# Side-chain choices in a minibinder against a LAGLIDADG protein

The target is a homing endonuclease LAGLIDADG domain-containing protein from Actinomycetota.

Target sequence: MALKLELSDERLLGELMNALARHGCLADRVAPNACRIVYPRAWTAREAQLELRFFVRAWQANHPGVQAVLSRYGPGPRVFSQRGIC

Starting binder: SREEKERARKYLRELQEFLKNIKSSDFDVRYAKEGFKLVLEYIDEFSIEELRRLVRRLFRRLLRKANPEFRPEIRRIKRKVLA

Folding the sequences together gives this model.
């Protein structure tokens, strides 16, 4: 399973992808403002979503005014059990 | 177990109060601080095993980058949360 990050400012996508790489996640551009993220295999899908939410909040704290939206990449989710996940 | 989660909640709240005193622009420190906030907010939705895995990773990030003067207290709280 893969995740997607979309930015409100496409000029920052490169910086985001570099930050994801430093975080240990592979990222590929899939749109001018969006990338697909491949997270470590040892993480469950639920853990990956939480860790990337931690990442997004930390990253947004350093980029005020920019929105970052985390979602699933591909077919819709089968089941969500946690409130507040993208 | 409920008792283990209650202890974890107590010491995670203590950690949150301590972390308010740490000012840092370091990404790993910010990541850990935001992560502990979310873990505490959603603590009842995690199994104890999930909680311990997430918390261990957050402490690892925090201790790797936190100013050395704060590390002893962070380690003390970590031992209480994971005891």
């Amino acid at each position: 399973m893969a995740l997607k990050l979309e930015l409100s400012d496409e000029r920052l996508l490169g910086e985001l992808m570099n930050a994801l790489a430093r975080h240990g996640c592979l990222a590929d551009r899939v749109a001018p403002n969006a990338c697909r993220i491949v997270y470590p295999r040892a993480w469950t899908a639920r853990e990956a979503q939480l860790e990337l939410r931690f990442f997004v909040r930390a990253w947004q704290a350093n980029h005020p005014g920019v929105q970052a939206v985390l979602s699933r990449y591909g077919p819709g989710p089968r089941v969500f059990s946690q409130r507040g996940i993208c | 177990s409920r008792e283990e989660k209650e202890r974890a909640r107590k010491y995670l709240r203590e950690l949150q109060e301590f972390l308010k005193n740490i000012k840092s622009s370091d990404f790993d420190v910010r990541y850990a601080k935001e992560g502990f906030k979310l873990v505490l907010e959603y603590i009842d939705e995690f199994s104890i095993e999930e909680l311990r895995r997430l918390v261990r990773r957050l402490f690892r990030r925090l201790l790797r980058k936190a100013n050395p003067e704060f590390r002893p207290e962070i380690r003390r709280i970590k031992r209480k949360v994971l005891a």

All structures and effects on binding described here are computational predictions, not measurements.

## 1. E50K

The first mutation reverses the charge of Glu50, on binder helix 3, which lies against target Arg46 and forms a salt bridge with it.

The result is a large predicted loss, and the starting design remains the baseline. The candidate cannot be placed reliably on the target, so there are no new contacts to interpret. Plausibly, lysine turns attraction to the arginine into repulsion.

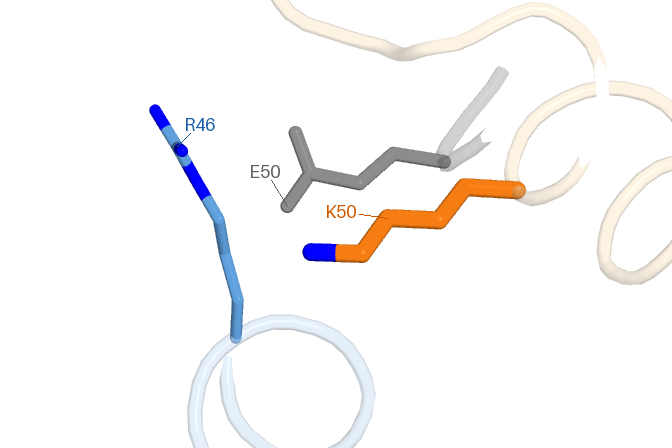
E50K near target Arg46, with the old side chain in gray, the new one in orange and the target residue in blue. Here and below, any dashes link polar atoms that lie close in one sampled model; the text goes by what most predictions agree on, which may be fewer bonds.

## 2. L38E

Leu38, on binder helix 2, rests against target Arg53, Phe54 and Arg57. This candidate replaces it with glutamate.

Predicted affinity is about the same, and leucine stays. Glutamate still touches target Phe54 and forms salt bridges with both arginines. These ion pairs may just compensate for the nonpolar packing given up.

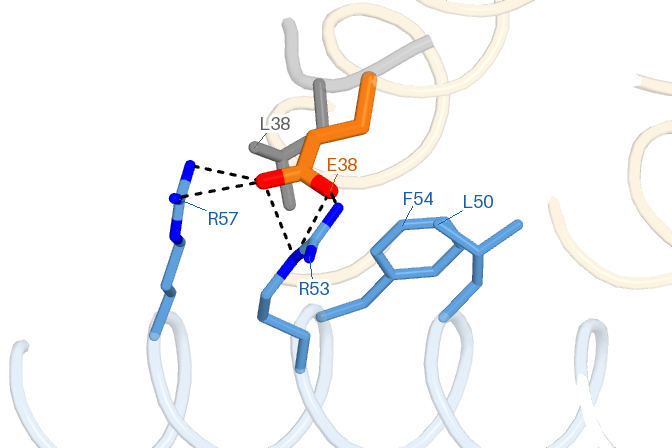
L38E with target Leu50, Arg53, Phe54 and Arg57.

## 3. E45G

Glu45, on binder helix 2, hydrogen-bonds through its backbone to target Arg46. Glycine removes its side chain.

Computed binding hardly moves, and the mutation is not kept. Glycine makes the same hydrogen bond, which likely explains the tolerance: a backbone contact can survive the loss of a side chain.

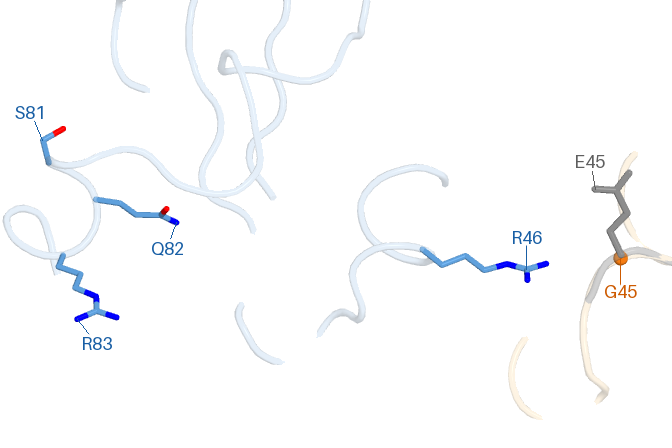
E45G with target Arg46, Ser81, Gln82 and Arg83.

## 4. Y42E and L54I

Two binder residues change together. Tyr42, on helix 2, only grazes target Arg53, while Leu54, on helix 3, lightly touches target Leu50, Glu51 and Phe54.

The candidate comes out ahead in the prediction and becomes the baseline. Binder Glu42 forms a salt bridge with target Arg53, and binder Ile54 fits against target Glu47, Leu50 and Phe54. Charge pairing, closer packing or both could be responsible; the pair does not separate them.

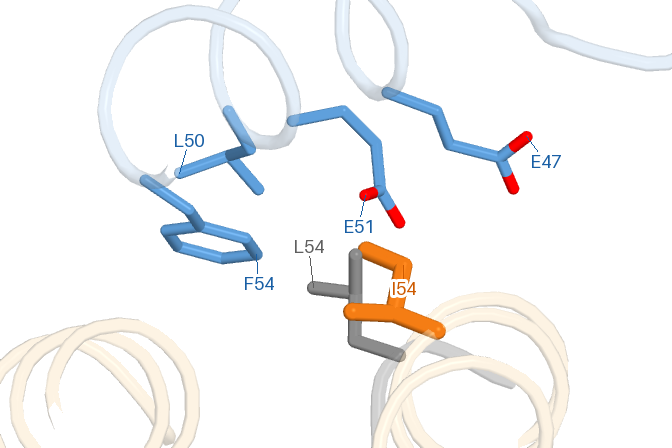
L54I with target Glu47, Leu50, Glu51 and Phe54.

## 5. E34Q

In the baseline, Glu34 of binder helix 2 lies along target Arg57 and forms a salt bridge with it. Glutamine has nearly the same shape but no charge.

Predicted affinity is lower, so glutamate stays. Glutamine preserves the packing but loses the salt bridge, suggesting that the negative charge itself matters here.

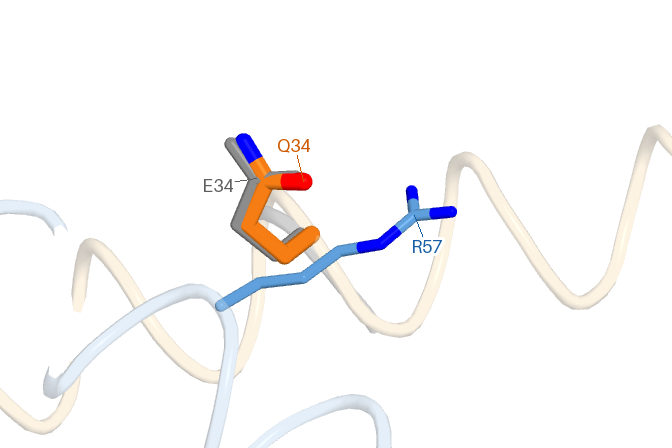
E34Q beside target Arg57.

## 6. Y31S and K37W

Both mutations fall on binder helix 2. Tyr31 contacts target His23, Phe54 and Phe55 and hydrogen-bonds to the side chain and backbone of target Glu51. Binder Lys37 sits near another positive residue, target Arg57.

Together they are expected to hurt, and neither is kept. Tryptophan leans on target Arg57, and binder Arg61 gains a salt bridge with target Glu51, but serine merely brushes target His23, Phe54 and Ala58. Losing the tyrosine's ring and hydrogen bonds is a likely cause, though the tryptophan could also contribute.

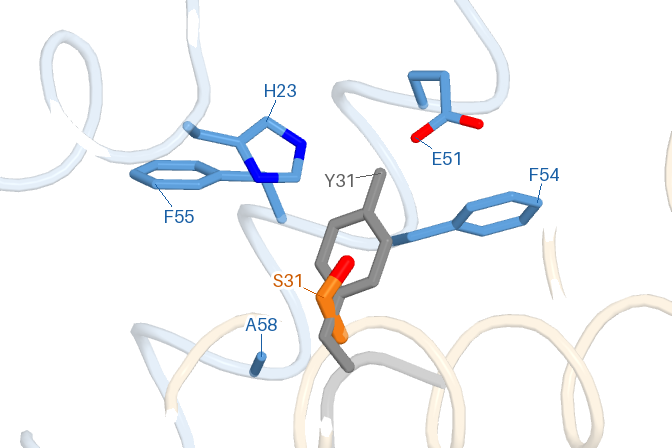
Y31S with target His23, Glu51, Phe54, Phe55 and Ala58.

## 7. L38Q

Binder Leu38, seated against target Arg53, Phe54 and Arg57, now becomes glutamine.

Computed binding goes down, and leucine is retained. Glutamine touches target Phe54 and hydrogen-bonds to target Arg53, while binder Glu45 gains a salt bridge with target Arg46. Since glutamate is tolerated on the earlier baseline, this site may accept either nonpolar packing or a complementary charge, with a neutral amide supplying neither well.

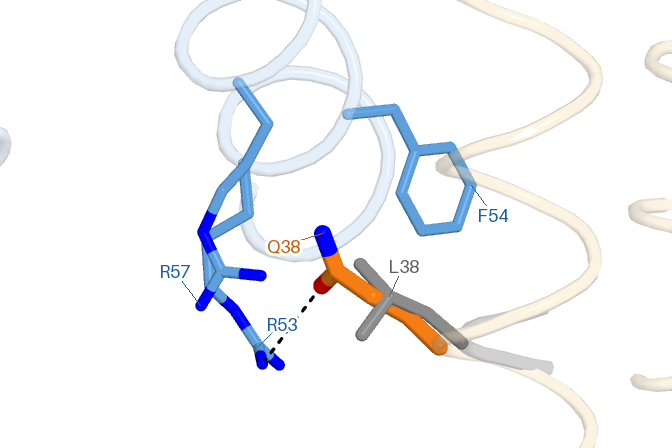
L38Q with target Arg53, Phe54 and Arg57.

## 8. R30I

Arg30, on binder helix 2, hydrogen-bonds to target Asn62 in the baseline. The candidate puts isoleucine in its place.

This brings a predicted gain and is carried forward. Isoleucine gives up the hydrogen bond and settles against target Ala58, and binder Lys37 is no longer close to target Arg57. A compact hydrophobic group probably suits the alanine's methyl better than a long, charged side chain does.

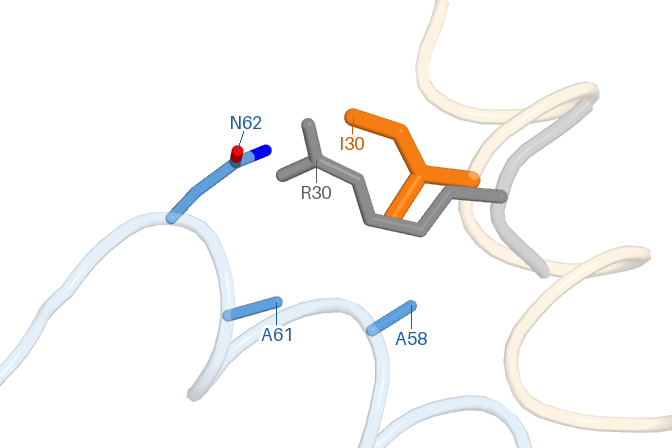
R30I with target Ala58, Ala61 and Asn62.

## 9. F46L

Phe46, in the loop between binder helices 2 and 3, contacts target Leu50 in the baseline. Leucine is smaller and still nonpolar.

Computed binding goes up, making this the new baseline. Leucine reaches both Arg46 and Leu50 of the target. Farther away, the backbone of binder Ser25 hydrogen-bonds to target Asn62, and binder Ile30 and Tyr31 gain contacts with target Ala61 and Ala58, respectively, although binder Ile54 leaves target Leu50. The smaller residue may let the whole binder seat better.

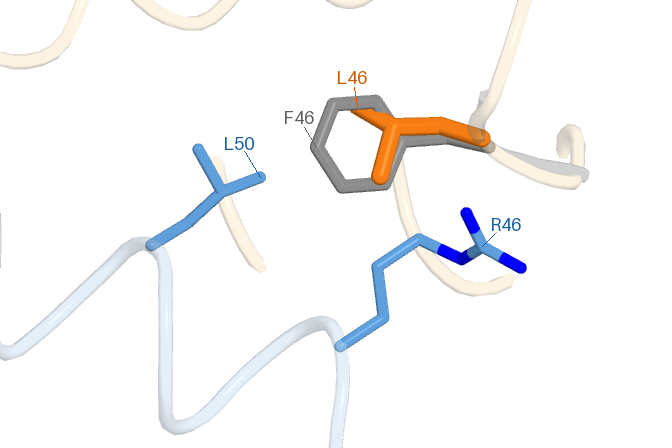
F46L with target Arg46 and Leu50, the old binder superimposed on the new pose.

## 10. L46E

Glutamate now replaces binder Leu46, the loop residue resting on target Arg46 and Leu50.

Predicted affinity is much lower, and leucine stays. Glutamate keeps both contacts and even adds a salt bridge with target Arg46, though binder Ser25 loses its hydrogen bond. The contacts alone do not explain so large a drop. One possibility is the cost of stripping water from a carboxylate beside target Leu50.

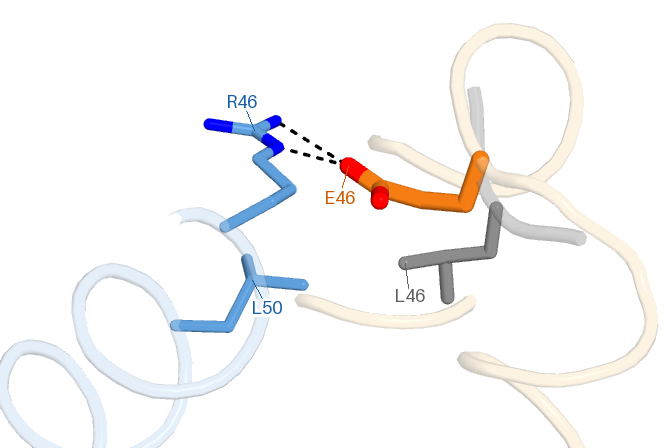
L46E with target Arg46 and Leu50.

## 11. I54H

Ile54, on binder helix 3, lies against target Glu47 and Phe54. This mutation substitutes histidine.

The candidate comes out far behind in the prediction and is set aside. Histidine touches target Glu47, Leu50 and Glu51, hydrogen-bonding to the last, but loses target Phe54. Among other shifts, binder Glu41 replaces Glu34 as the salt-bridge partner of target Arg57. A polar ring seems to fit poorly where an aliphatic side chain can meet the target's phenylalanine.

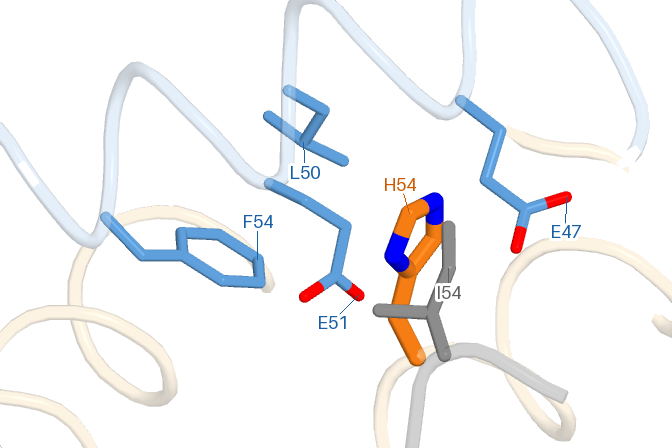
I54H with target Glu47, Leu50, Glu51 and Phe54.

## 12. I30R

Binder Ile30 covers target Ala58 and Ala61. This candidate restores the starting arginine.

Computed binding falls sharply, so isoleucine remains. Arginine touches target Ala61 but not Ala58, and the hydrogen bond from binder Ser25 disappears. Together with candidate 8, this supports a preference for nonpolar packing on target Ala58.

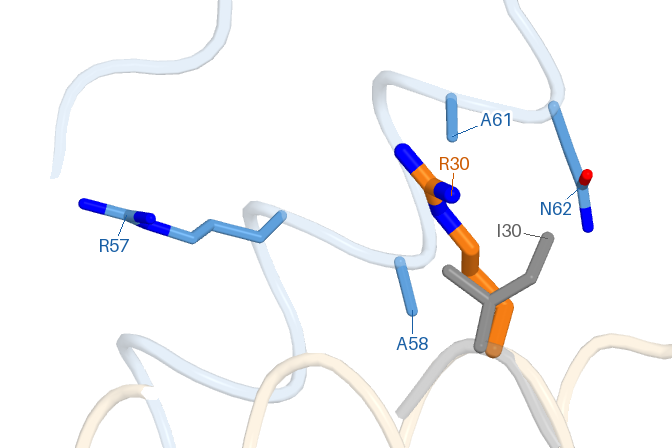
I30R with target Arg57, Ala58, Ala61 and Asn62.

## 13. F27K

Phe27, on binder helix 2, nestles among target His23, Phe55, Ala58 and Trp59. Here it becomes lysine.

The mutation is expected to hurt greatly and is not kept. Lysine abandons that cluster for target Asn62, and binder Tyr31 loses its hydrogen bond to the backbone of target Glu51. A flexible, charged chain is probably a poor substitute for a ring in this largely aromatic patch.

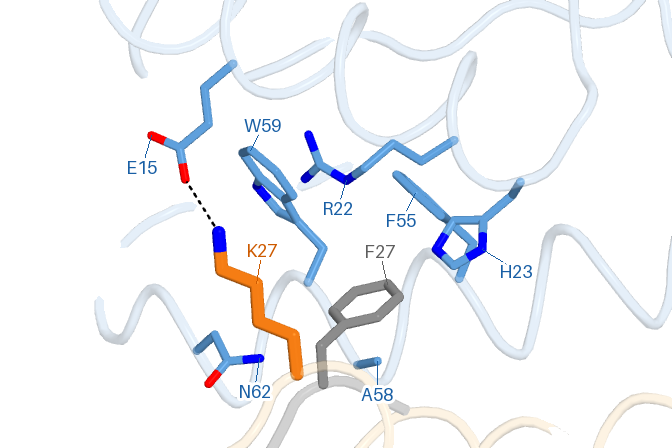
F27K with target Glu15, Arg22, His23, Phe55, Ala58, Trp59 and Asn62.

## 14. D28T and E42V

On binder helix 2, Asp28 skims target His23, while Glu42 contacts target Leu50 and forms a salt bridge with target Arg53. They become threonine and valine.

The pair gives a predicted loss, leaving the baseline unchanged. Threonine remains just as marginal to the interface, whereas valine loses the salt bridge and scarcely reaches target Leu50. Position 42 is the likelier cause, consistent with candidate 4, but neither candidate changes it alone.

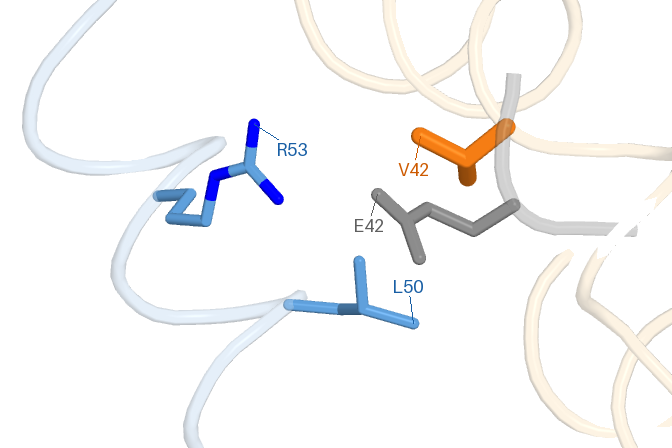
E42V with target Leu50 and Arg53.

## 15. V29I and R61I

Val29, on binder helix 2, has no consistent contact with the target. Arg61, on binder helix 3, lies against target His23 and hydrogen-bonds to it. Both become isoleucine.

Predicted affinity drops steeply, and neither mutation is retained. Neither isoleucine engages the target steadily, although binder Asp28 and Tyr31 pick up contacts with target His23. Losing arginine's reach and hydrogen bond is the simplest explanation, but an effect of V29I cannot be excluded.

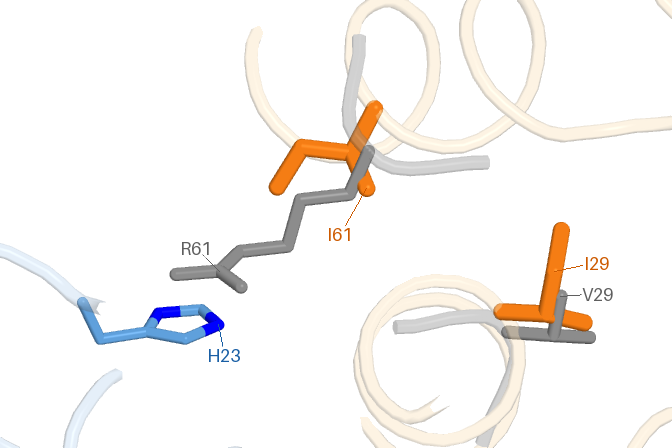
R61I and V29I with target His23.

## 16. R53N

The binder's own Arg53, on helix 3, forms a salt bridge with target Glu47. Asparagine is shorter and neutral.

The candidate comes out about level in the prediction, and arginine stays. Asparagine hardly reaches target Glu47. The bridge may be dispensable because binder Arg57 pairs with the same glutamate.

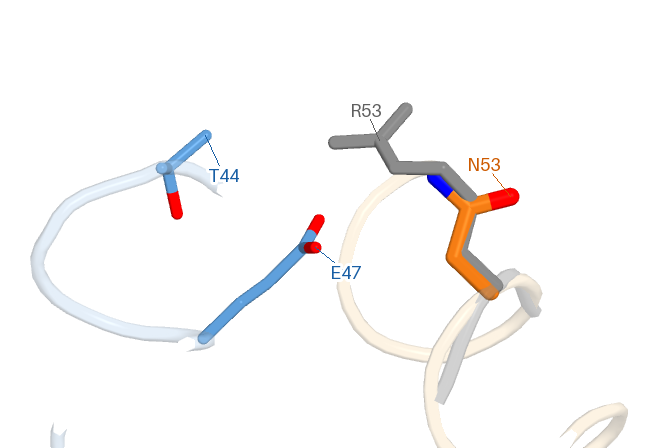
R53N with target Thr44 and Glu47.

## What the predictions favor

The best design overall is candidate 9, which carries R30I, Y42E, F46L and L54I. Its predicted affinity is far higher than that of the start, and its interface is modelled with confidence.

Final binder: SREEKERARKYLRELQEFLKNIKSSDFDVIYAKEGFKLVLEEIDELSIEELRRIVRRLFRRLLRKANPEFRPEIRRIKRKVLA

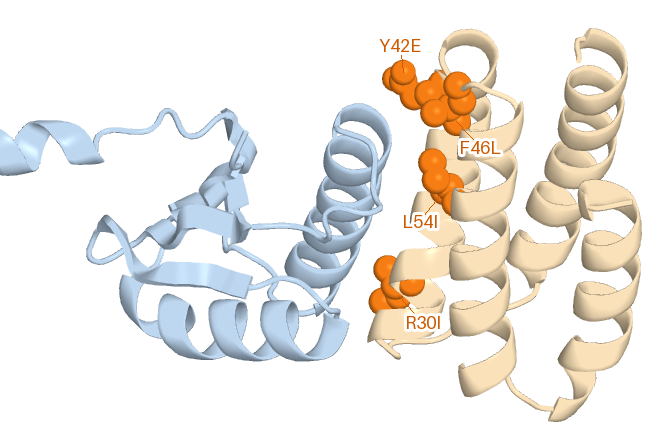
The final complex, with the target in pale blue, the binder in pale orange and side chains that differ from the start as orange spheres.

The predictions favor a nonpolar strip along the target helix running from Arg46 to Asn62. On the binder, this means an aromatic Phe27 facing target Phe55 and Trp59, a compact Ile30 over target Ala58 and Ala61, and Leu46 against target Leu50. Binder Leu38 and Ile54 supply aliphatic contact with target Phe54, although glutamate is tolerated at position 38 in the starting design.

Around that strip, they favor selected polar partners, most clearly a negative charge at binder position 34 opposite target Arg57. Paired mutations also suggest keeping binder Glu42 for target Arg53, binder Tyr31 for target Glu51 and the nearby rings, and binder Arg61 for target His23. The side chains at binder positions 45 and 53 appear less important.

They disfavor a positive charge at binder positions 27, 30 and 50, glutamate at 46, histidine at 54, and glutamine at 34 or 38. In these models, an added salt bridge or hydrogen bond seldom makes up for replacing a well-placed nonpolar side chain.